Computed binder mutants against a DUF995 domain-containing protein from Mesorhizobium

The target was a DUF995 domain-containing protein from Mesorhizobium; the sequence used may be one domain of it. The binder was a 71-residue minibinder, changed by a few mutations at a time. Structures and outcomes alike were computed, never measured: each verdict on binding rests on a predicted interface score.

Target sequence: MFLLALCGQTALSGTAHAAAAKDGRPAGKVIAPAPTAYELQLLYADRTWIWKNGAAFFAQDNRRLQAWTSGQDTTSVAEGRWLVTKDGKMCMELAWRSKGYTGEQHRTCYSHRIQGLNIEQRKDPDGEWYGFKRSPEDPSDEYKKFEAGDTKGAQFEVTRKLVDAKK

Starting binder sequence: MPFFIEDKDGDEFYGLAKNVEQIAEYAAEENEGISDKDAIKFARSMLKRLNFSKSESKVFMKAFKKYLKKR

The predicted pose of the binder on its target:
């Protein structure tokens, strides 16, 4: 998005801005902006998104994406790539596998929107919007589940070896 | 250089950056036609939304300003 110069607080509708250019619109519409692709890249690249009993690492190199889950009833890993779009999405393209099973590659996307200093997220196509990263921070922000770096890479490798072991 | 890549389904997405400094380079290049002052203001607003530390912000802004001079 850019409107440009005029996108900020002016709420002015004079230009298609944003930098406009393209992401500017004719006067008279108020559109919640999305983070730029570069803002999303800064949010996701070289970070680990952690969930219960698993995590995903978003590598900067070649947009690699690695994920694992290792719970009592589930041991699986996924590998693939991630991407960001100019309209505020991050998408994961992953194929999950477990012992004896390899799934198809699927794309899962998350949309983002800006409300003031806050970023909200939803799982596409029909997820509810929730706080992703707010300023000031909120304990319920989904971004609190992110760590800088490949902080769970060793666990990925352990899980991958279990899934790929021949027995 | 920043560029769009189409995937097999026709969706466009941004090309790869190798590190934070290259992200800053690509972001600076996207601000063509905008004064350096306005581009810097936009970048600082973005970094504030991201809650970058002072040290992270310095790294990004140093690279961003460097590449604004080169355009």
């Amino acid at each position: 998005m850019f409107l440009l110069a005029l996108c900020g607080q002016t709420a002015l509708s004079g230009t298609a801005h944003a930098a406009a250019a393209k992401d500017g619109r004719p006067a008279g519409k108020v559109i919640a902006p999305a983070p730029t692709a570069y803002e999303l890249q800064l949010l996701y690249a070289d970070r680990t998104w952690i969930w219960k009993n698993g995590a995903a690492f978003f590598a900067q190199d070649n947009r690699r994406l690695q994920a694992w889950t290792s719970g009592q009833d589930t041991t699986s890993v996924a590998e693939g790539r991630w991407l960001v779009t100019k309209d505020g999405k991050m998408c994961m393209e992953l194929a999950w596998r477990s012992k004896g099973y390899t799934g198809e590659q699927h794309r899962t996307c998350y949309s983002h929107r800006i409300q003031g200093l806050n970023i909200e997220q939803r799982k596409d196509p029909d997820g509810e919007w929730y706080g992703f990263k707010r300023s000031p921070e909120d304990p319920s922000d989904e971004y609190k589940k992110f760590e800088a770096g490949d902080t769970k890479g060793a666990q990925f490798e352990v899980t991958r070896k279990l899934v790929d072991a021949k027995k | 250089m920043p560029f769009f890549i189409e995937d097999k389904d026709g969706d466009e997405f941004y090309g790869l950056a190798k590190n934070v400094e290259q992200i800053a380079e690509y972001a600076a290049e996207e601000n063509e036609g905008i004064s350096d002052k306005d581009a810097i203001k936009f970048a600082r607003s973005m970094l504030k939304r991201l809650n970058f530390s002072k040290s992270e912000s310095k790294v990004f802004m140093k690279a961003f300003k460097k590449y604004l001079k080169k355009r």

The site on the target combined a helix (A37 to L43), strands carrying R47, L83, V84, K89, E93, R107, I114 and I119, and loops carrying R63, K86 and L117. It offered greasy patches around Y38, L42 and L117, positive charge at K86, K89, R107 and K133, and negative charge at E39 and E93. In the starting model, binder helix 1 lay against Y38, binder helix 2 and the loop after it covered E39, L42 and L117, and the first two binder strands faced K86 and R107. Each mutant below was built on the incumbent, the best design so far.

The first mutant was F4L + A27E + R49Y. In the starting design, F4 on strand 1 packed on target K86, A27 on helix 1 packed on Y38, and R49 on helix 2 formed a salt bridge with E39 while packing on I114 and L117. The mutant was predicted to bind far worse, and the starting design remained the incumbent. The model gave no reliable placement for the new side chains. One likely factor is that tyrosine cannot replace the positive charge of R49 opposite E39, though the three mutations were not separated.

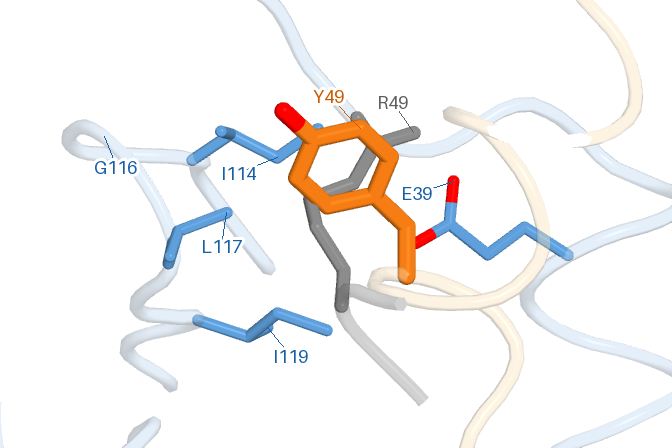
R49Y laid onto the earlier design's pose, with the old side chain in gray, the new one in orange and target residues E39, I114, G116, L117 and I119 in blue. The close-ups each come from a single predicted structure, whose polar contacts are dashed; the text follows the consensus of the predictions, so the two can differ.

Next came Y26L + L50V. Y26 on helix 1 packed on target Y38; L50, in the loop after helix 2, packed on E39, L42 and L43, and its backbone hydrogen-bonded to K133. This pair was predicted to improve binding, and both mutations were carried forward. L26 still packed on Y38, and V50 kept E39 and L42 but not L43 or the K133 bond. The pose shifted, with binder Y14 gaining a hydrogen bond to Q41 and R49 packing on I119. Smaller nonpolar side chains may simply have fitted this greasy surface better.

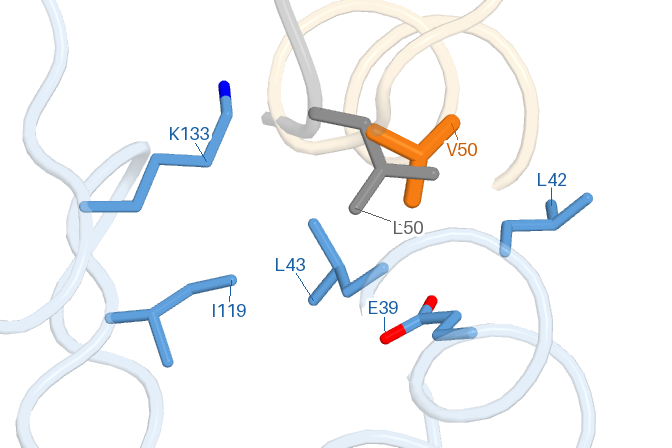
L50V beside target residues E39, L42, L43, I119 and K133.

The mutant F13Y + M46D changed strand 2 and helix 2. F13 had packed on target R63 and L83, and M46 on Y38 and E39. It underperformed the incumbent in silico by a wide margin and was dropped. Neither new residue could be placed with confidence. Aspartate would put a negative charge near E39, a plausible source of repulsion, but the share owed to F13Y is unknown.

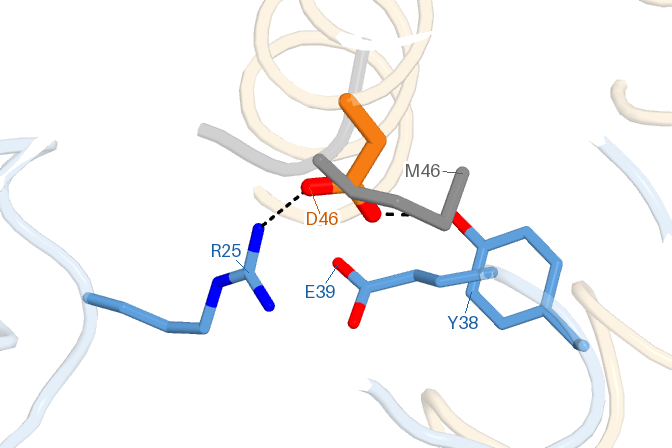
M46D with target residues R25, Y38 and E39.

L26H + M46N + K48L followed. L26 packed on target Y38, M46 on Y38 and E39, and K48, also on helix 2, on L117. Predicted binding was again much weaker, and the incumbent stood. The interface was not modelled reliably, so no new contacts can be described. Two of the mutations put polar groups where nonpolar ones had met Y38, which probably did not help.

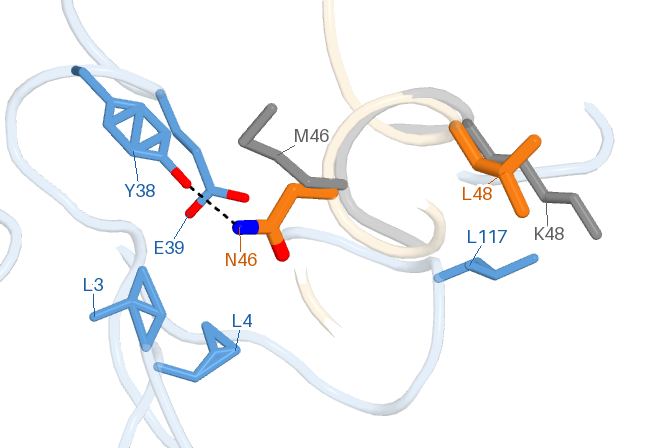
M46N and K48L with target residues L3, L4, Y38, E39 and L117.

In I23Y + R49D, I23 on helix 1 had packed on target Y38 and L42. R49 had held its salt bridge with E39, packed on I114, L117 and I119, and hydrogen-bonded to K133 through its backbone. The mutant was predicted to impair binding severely, and neither mutation was kept. The new contacts were unresolved. R49D replaces an attraction to E39 with a likely repulsion, although I23Y could also have contributed.

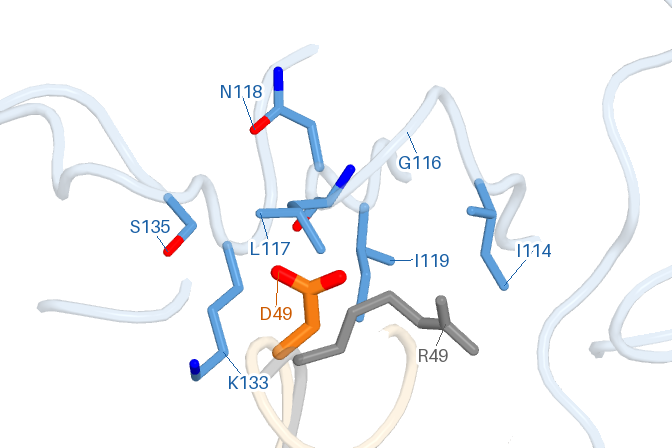
R49D laid onto the earlier design's pose, with target residues I114, G116, L117, N118, I119, K133 and S135.

The mutant V20I + E30D + F52L touched helix 1 twice and the loop after helix 2 once. V20 had no steady target contact, E30 packed on target Y38, and F52 packed on L42. This mutant outperformed the incumbent in silico by a large margin, and all three mutations were carried forward. D30 kept its packing on Y38 and added a hydrogen bond to it, L52 still packed on L42, and I20 touched nothing steadily. The shorter acid may have suited Y38 better, but the gain belongs to the set.

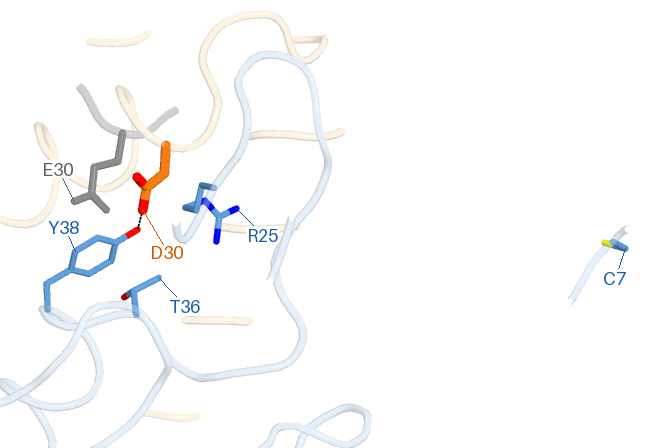
E30D with target residues C7, R25, T36 and Y38.

D30E + N31S then returned position 30 to glutamate and changed its neighbor. D30 hydrogen-bonded to and packed on target Y38; N31 had no steady contact. The mutant was predicted to bind worse, and the incumbent was retained. E30 packed on Y38 without the hydrogen bond, S31 made no contact, and L26 no longer packed on Y38, while Y14 gained packing on K86. The extra length of glutamate probably cost the polar contact.

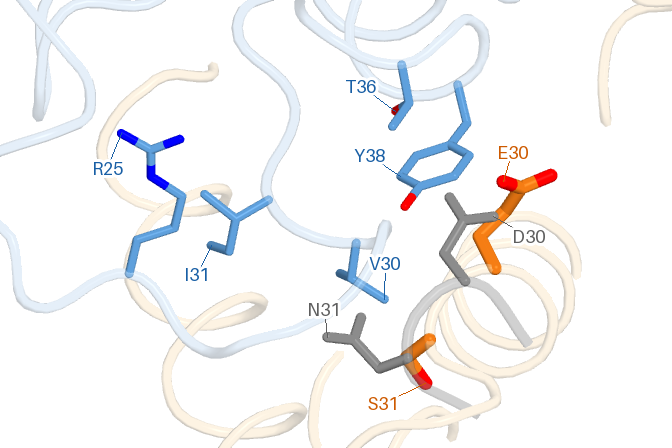
D30E and N31S with target residues R25, V30, I31, T36 and Y38.

L16F + E32I + V50Y changed three loop positions. L16 packed on target Q41, Q60, R63 and W82, E32 had no steady contact, and V50 packed on E39 and L42. Predicted binding fell sharply, and the incumbent was unchanged. F16 kept only Q41 and Q60, and I32 touched nothing. Y50 reached E39, L42, L43 and I119, but the pose shifted and R49 lost its salt bridge with E39. The bulk of tyrosine may have been hard to accommodate there, despite its added contacts.

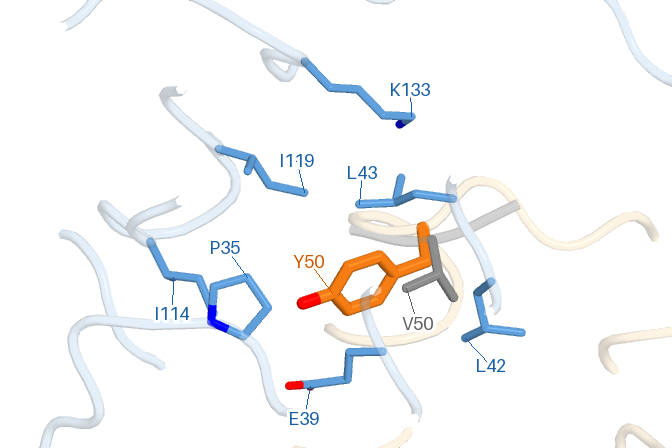
V50Y with target residues P35, E39, L42, L43, I114, I119 and K133.

With E32Q + V50Q, the same starting contacts applied: none that was steady for E32, and packing on target E39 and L42 for V50. This mutant, too, was predicted to be far weaker than the incumbent, and it was set aside. Q32 remained without contact. The Q50 side chain hydrogen-bonded to the backbone of E39 and packed on L42 and L43, and its backbone bonded to K133. Elsewhere, L16 lost Q60, L26 lost Y38, and D7 came close to the like-charged E93. A polar side chain among greasy neighbors is a likely cost that the new bonds did not repay.

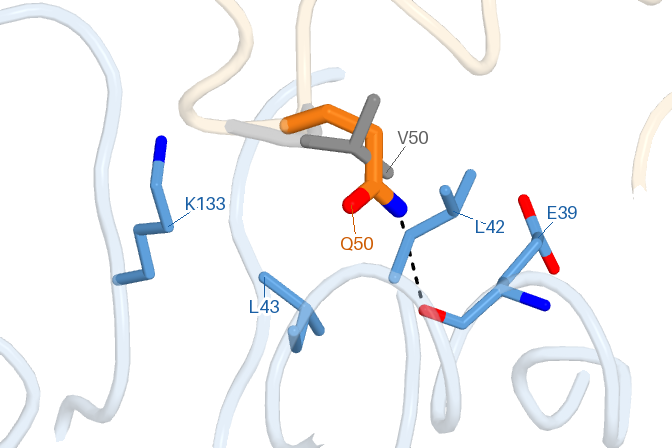
V50Q with target residues E39, L42, L43 and K133.

The mutant Y14K + L52F paired strand 2 with the loop after helix 2. Y14 packed on target L83 and hydrogen-bonded to R63 through its backbone; L52 packed on L42. In silico it underperformed badly, leaving the incumbent in place. The pose could not be trusted at either position. Lysine would add positive charge near R63, which is probably unfavorable, while the part played by L52F remains open.

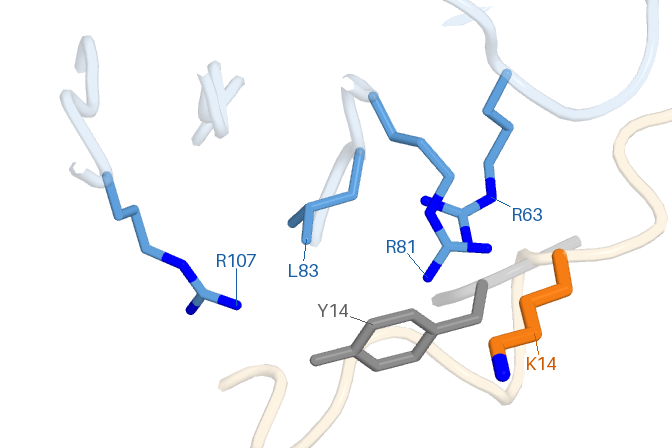
Y14K with target residues R63, R81, L83 and R107.

L26A + V50P shortened one side chain and put proline at another position. L26 packed on target Y38, and V50 on E39 and L42. The prediction was a large loss of binding, so leucine and valine stayed. No dependable contacts emerged for A26 or P50. Alanine offers less nonpolar surface to Y38, a reasonable partial explanation.

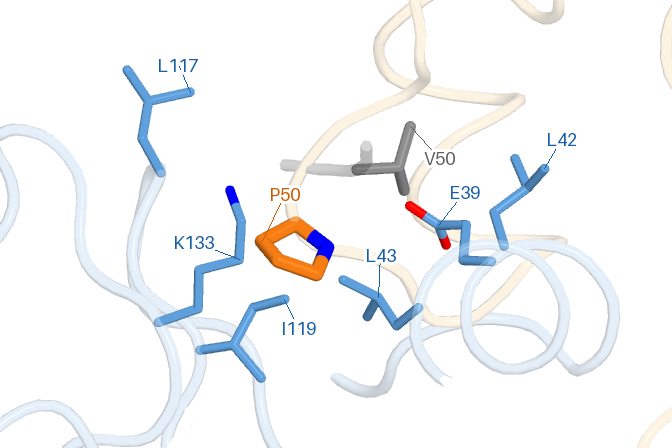
V50P laid onto the earlier design's pose, with target residues E39, L42, L43, L117, I119 and K133.

D9Y + F13I altered the loop between the first two strands and strand 2 itself. D9 had no steady contact. F13 packed on target A37, V84, T85 and K86, with a backbone-to-backbone hydrogen bond to V84. This mutant was predicted to improve binding, and both mutations joined the incumbent. Y9 packed on R107, and I13 packed on L83. D11 gained packing on T85 and salt bridges with K89 and R107. Replacing an acid with an aromatic at position 9 gave R107 a new flat partner, a possible source of the gain.

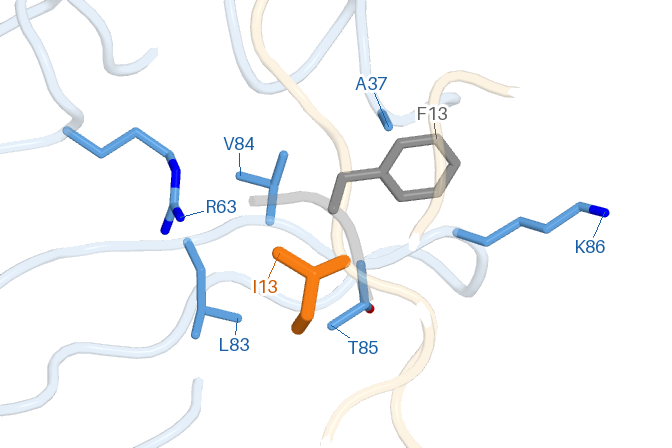
F13I with target residues A37, R63, L83, V84, T85 and K86.

In F3N + Y14L + K41R, neither F3 nor K41 had a steady contact. Y14 packed on target A37, Y38, Q41 and V84, and hydrogen-bonded to Q41 and, backbone to backbone, to V84. The mutant was predicted to bind far worse and was not kept. L14 still packed on A37, Y38 and Q41 but made neither hydrogen bond. N3 and R41 made no steady contact. The pose shifted, F4 lost A37 and K86, and D7 lost its salt bridge with R107. Leucine has no hydroxyl to replace that of tyrosine, which may explain part of the loss.

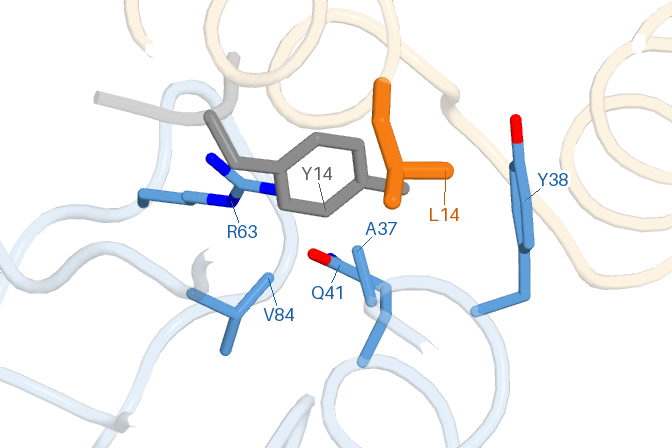
Y14L, with the old binder laid onto the new pose, and target residues A37, Y38, Q41, R63 and V84.

E6K + K58D reversed the charge at two positions, on strand 1 and helix 3. Neither E6 nor K58 had a steady target contact. Predicted binding was essentially unchanged, and the incumbent was kept. K6 and D58 also made no steady contact, consistent with both positions lying outside the working interface.

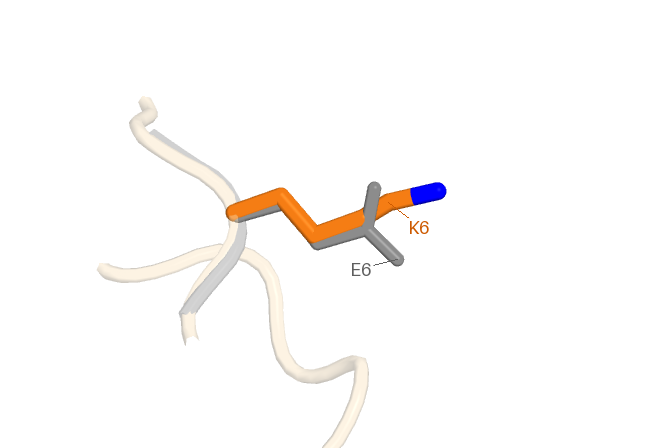
E6K, with no target residue close enough to be drawn.

The mutant Y9F + L16E + I23L changed three contacting residues. Y9 packed on target R107, L16 on Q41, Q60, R63 and W82, and I23 on Y38 and L42. It was predicted to bind much more weakly, and all three changes were discarded. The new side chains had no trustworthy placement. L16E puts a charge where a nonpolar side chain had packed, a likely penalty, but the other two mutations cannot be excluded.

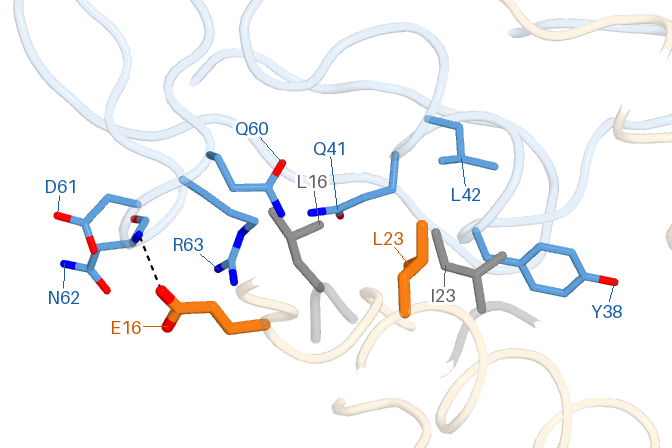
L16E and I23L with target residues Y38, Q41, L42, Q60, D61, N62 and R63.

F3N + L16G revisited two positions. F3 had no steady contact, and L16 packed on target Q41, Q60, R63 and W82. The outcome was a large predicted loss, and the incumbent held. N3 made only a slight contact with Y38, and G16 a slight one with Q41. N51 lost its packing on R47, while I23, V50 and F60 gained packing on Q41, L43 and L42 respectively. Glycine has no side chain to fill the space leucine had occupied, the likeliest reason.

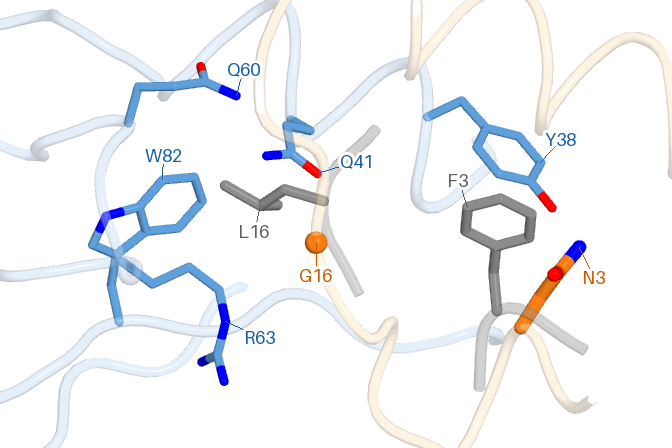
L16G and F3N with target residues Y38, Q41, Q60, R63 and W82.

F4L + R49Y + L52I combined strand 1, helix 2 and the following loop. F4 packed on target A37 and K86, and L52 on L42. R49 held its salt bridge with E39, packed on I114, L117 and I119, and hydrogen-bonded to K133 through its backbone. The mutant was predicted to impair binding heavily, and the incumbent was not replaced. Its interface was not confidently modelled. Losing the positive charge opposite E39 again offers a plausible but unisolated explanation.

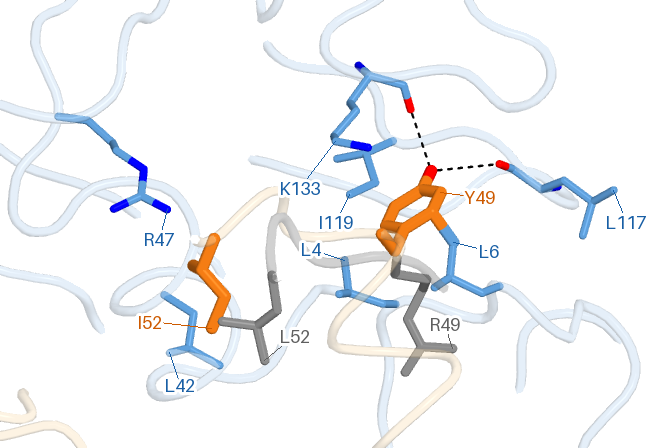
R49Y and L52I with target residues L4, L6, L42, R47, L117, I119 and K133.

The overall best design was therefore the incumbent carrying D9Y + F13I + V20I + Y26L + E30D + L50V + F52L, predicted to bind far better than the starting design, with a confident modelled interface.

Final binder sequence: MPFFIEDKYGDEIYGLAKNIEQIAELAAEDNEGISDKDAIKFARSMLKRVNLSKSESKVFMKAFKKYLKKR

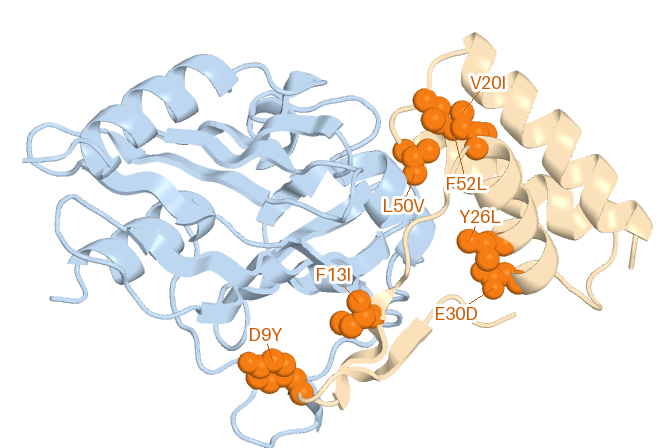
The whole final complex, with the target in pale blue, the binder in pale orange and the side chains that differ from the start as orange spheres.

Taken together, the predictions favored a binder that meets this target with nonpolar side chains at its center and well-placed charges around them. Against Y38 and L42, they favored leucine at 26, isoleucine at 23, methionine at 46 and a compact valine at 50; tyrosine, glutamine and proline at 50 all appeared in much weaker mutants. Leucine at 16 suited the patch formed by Q41, Q60, R63 and W82, where phenylalanine, glutamate and glycine each accompanied a large loss. Tyrosine at 14 combined packing with a hydrogen bond to Q41, and neither lysine nor leucine served in its place. Arginine at 49 appeared important opposite E39, since every mutant without it fell far behind. Aspartate at 30 was favored over glutamate beside Y38, the one preference seen in both directions. Near R107 and K89, the best model used acids at 7 and 11 and an aromatic at 9. The predictions advise against acidic or polar groups facing E39 and Y38 from position 46, and against removing bulk at 16 or 26. Most of these mutations were tested in company, so the lessons for single positions remain provisional, and the choice at 52 is unresolved.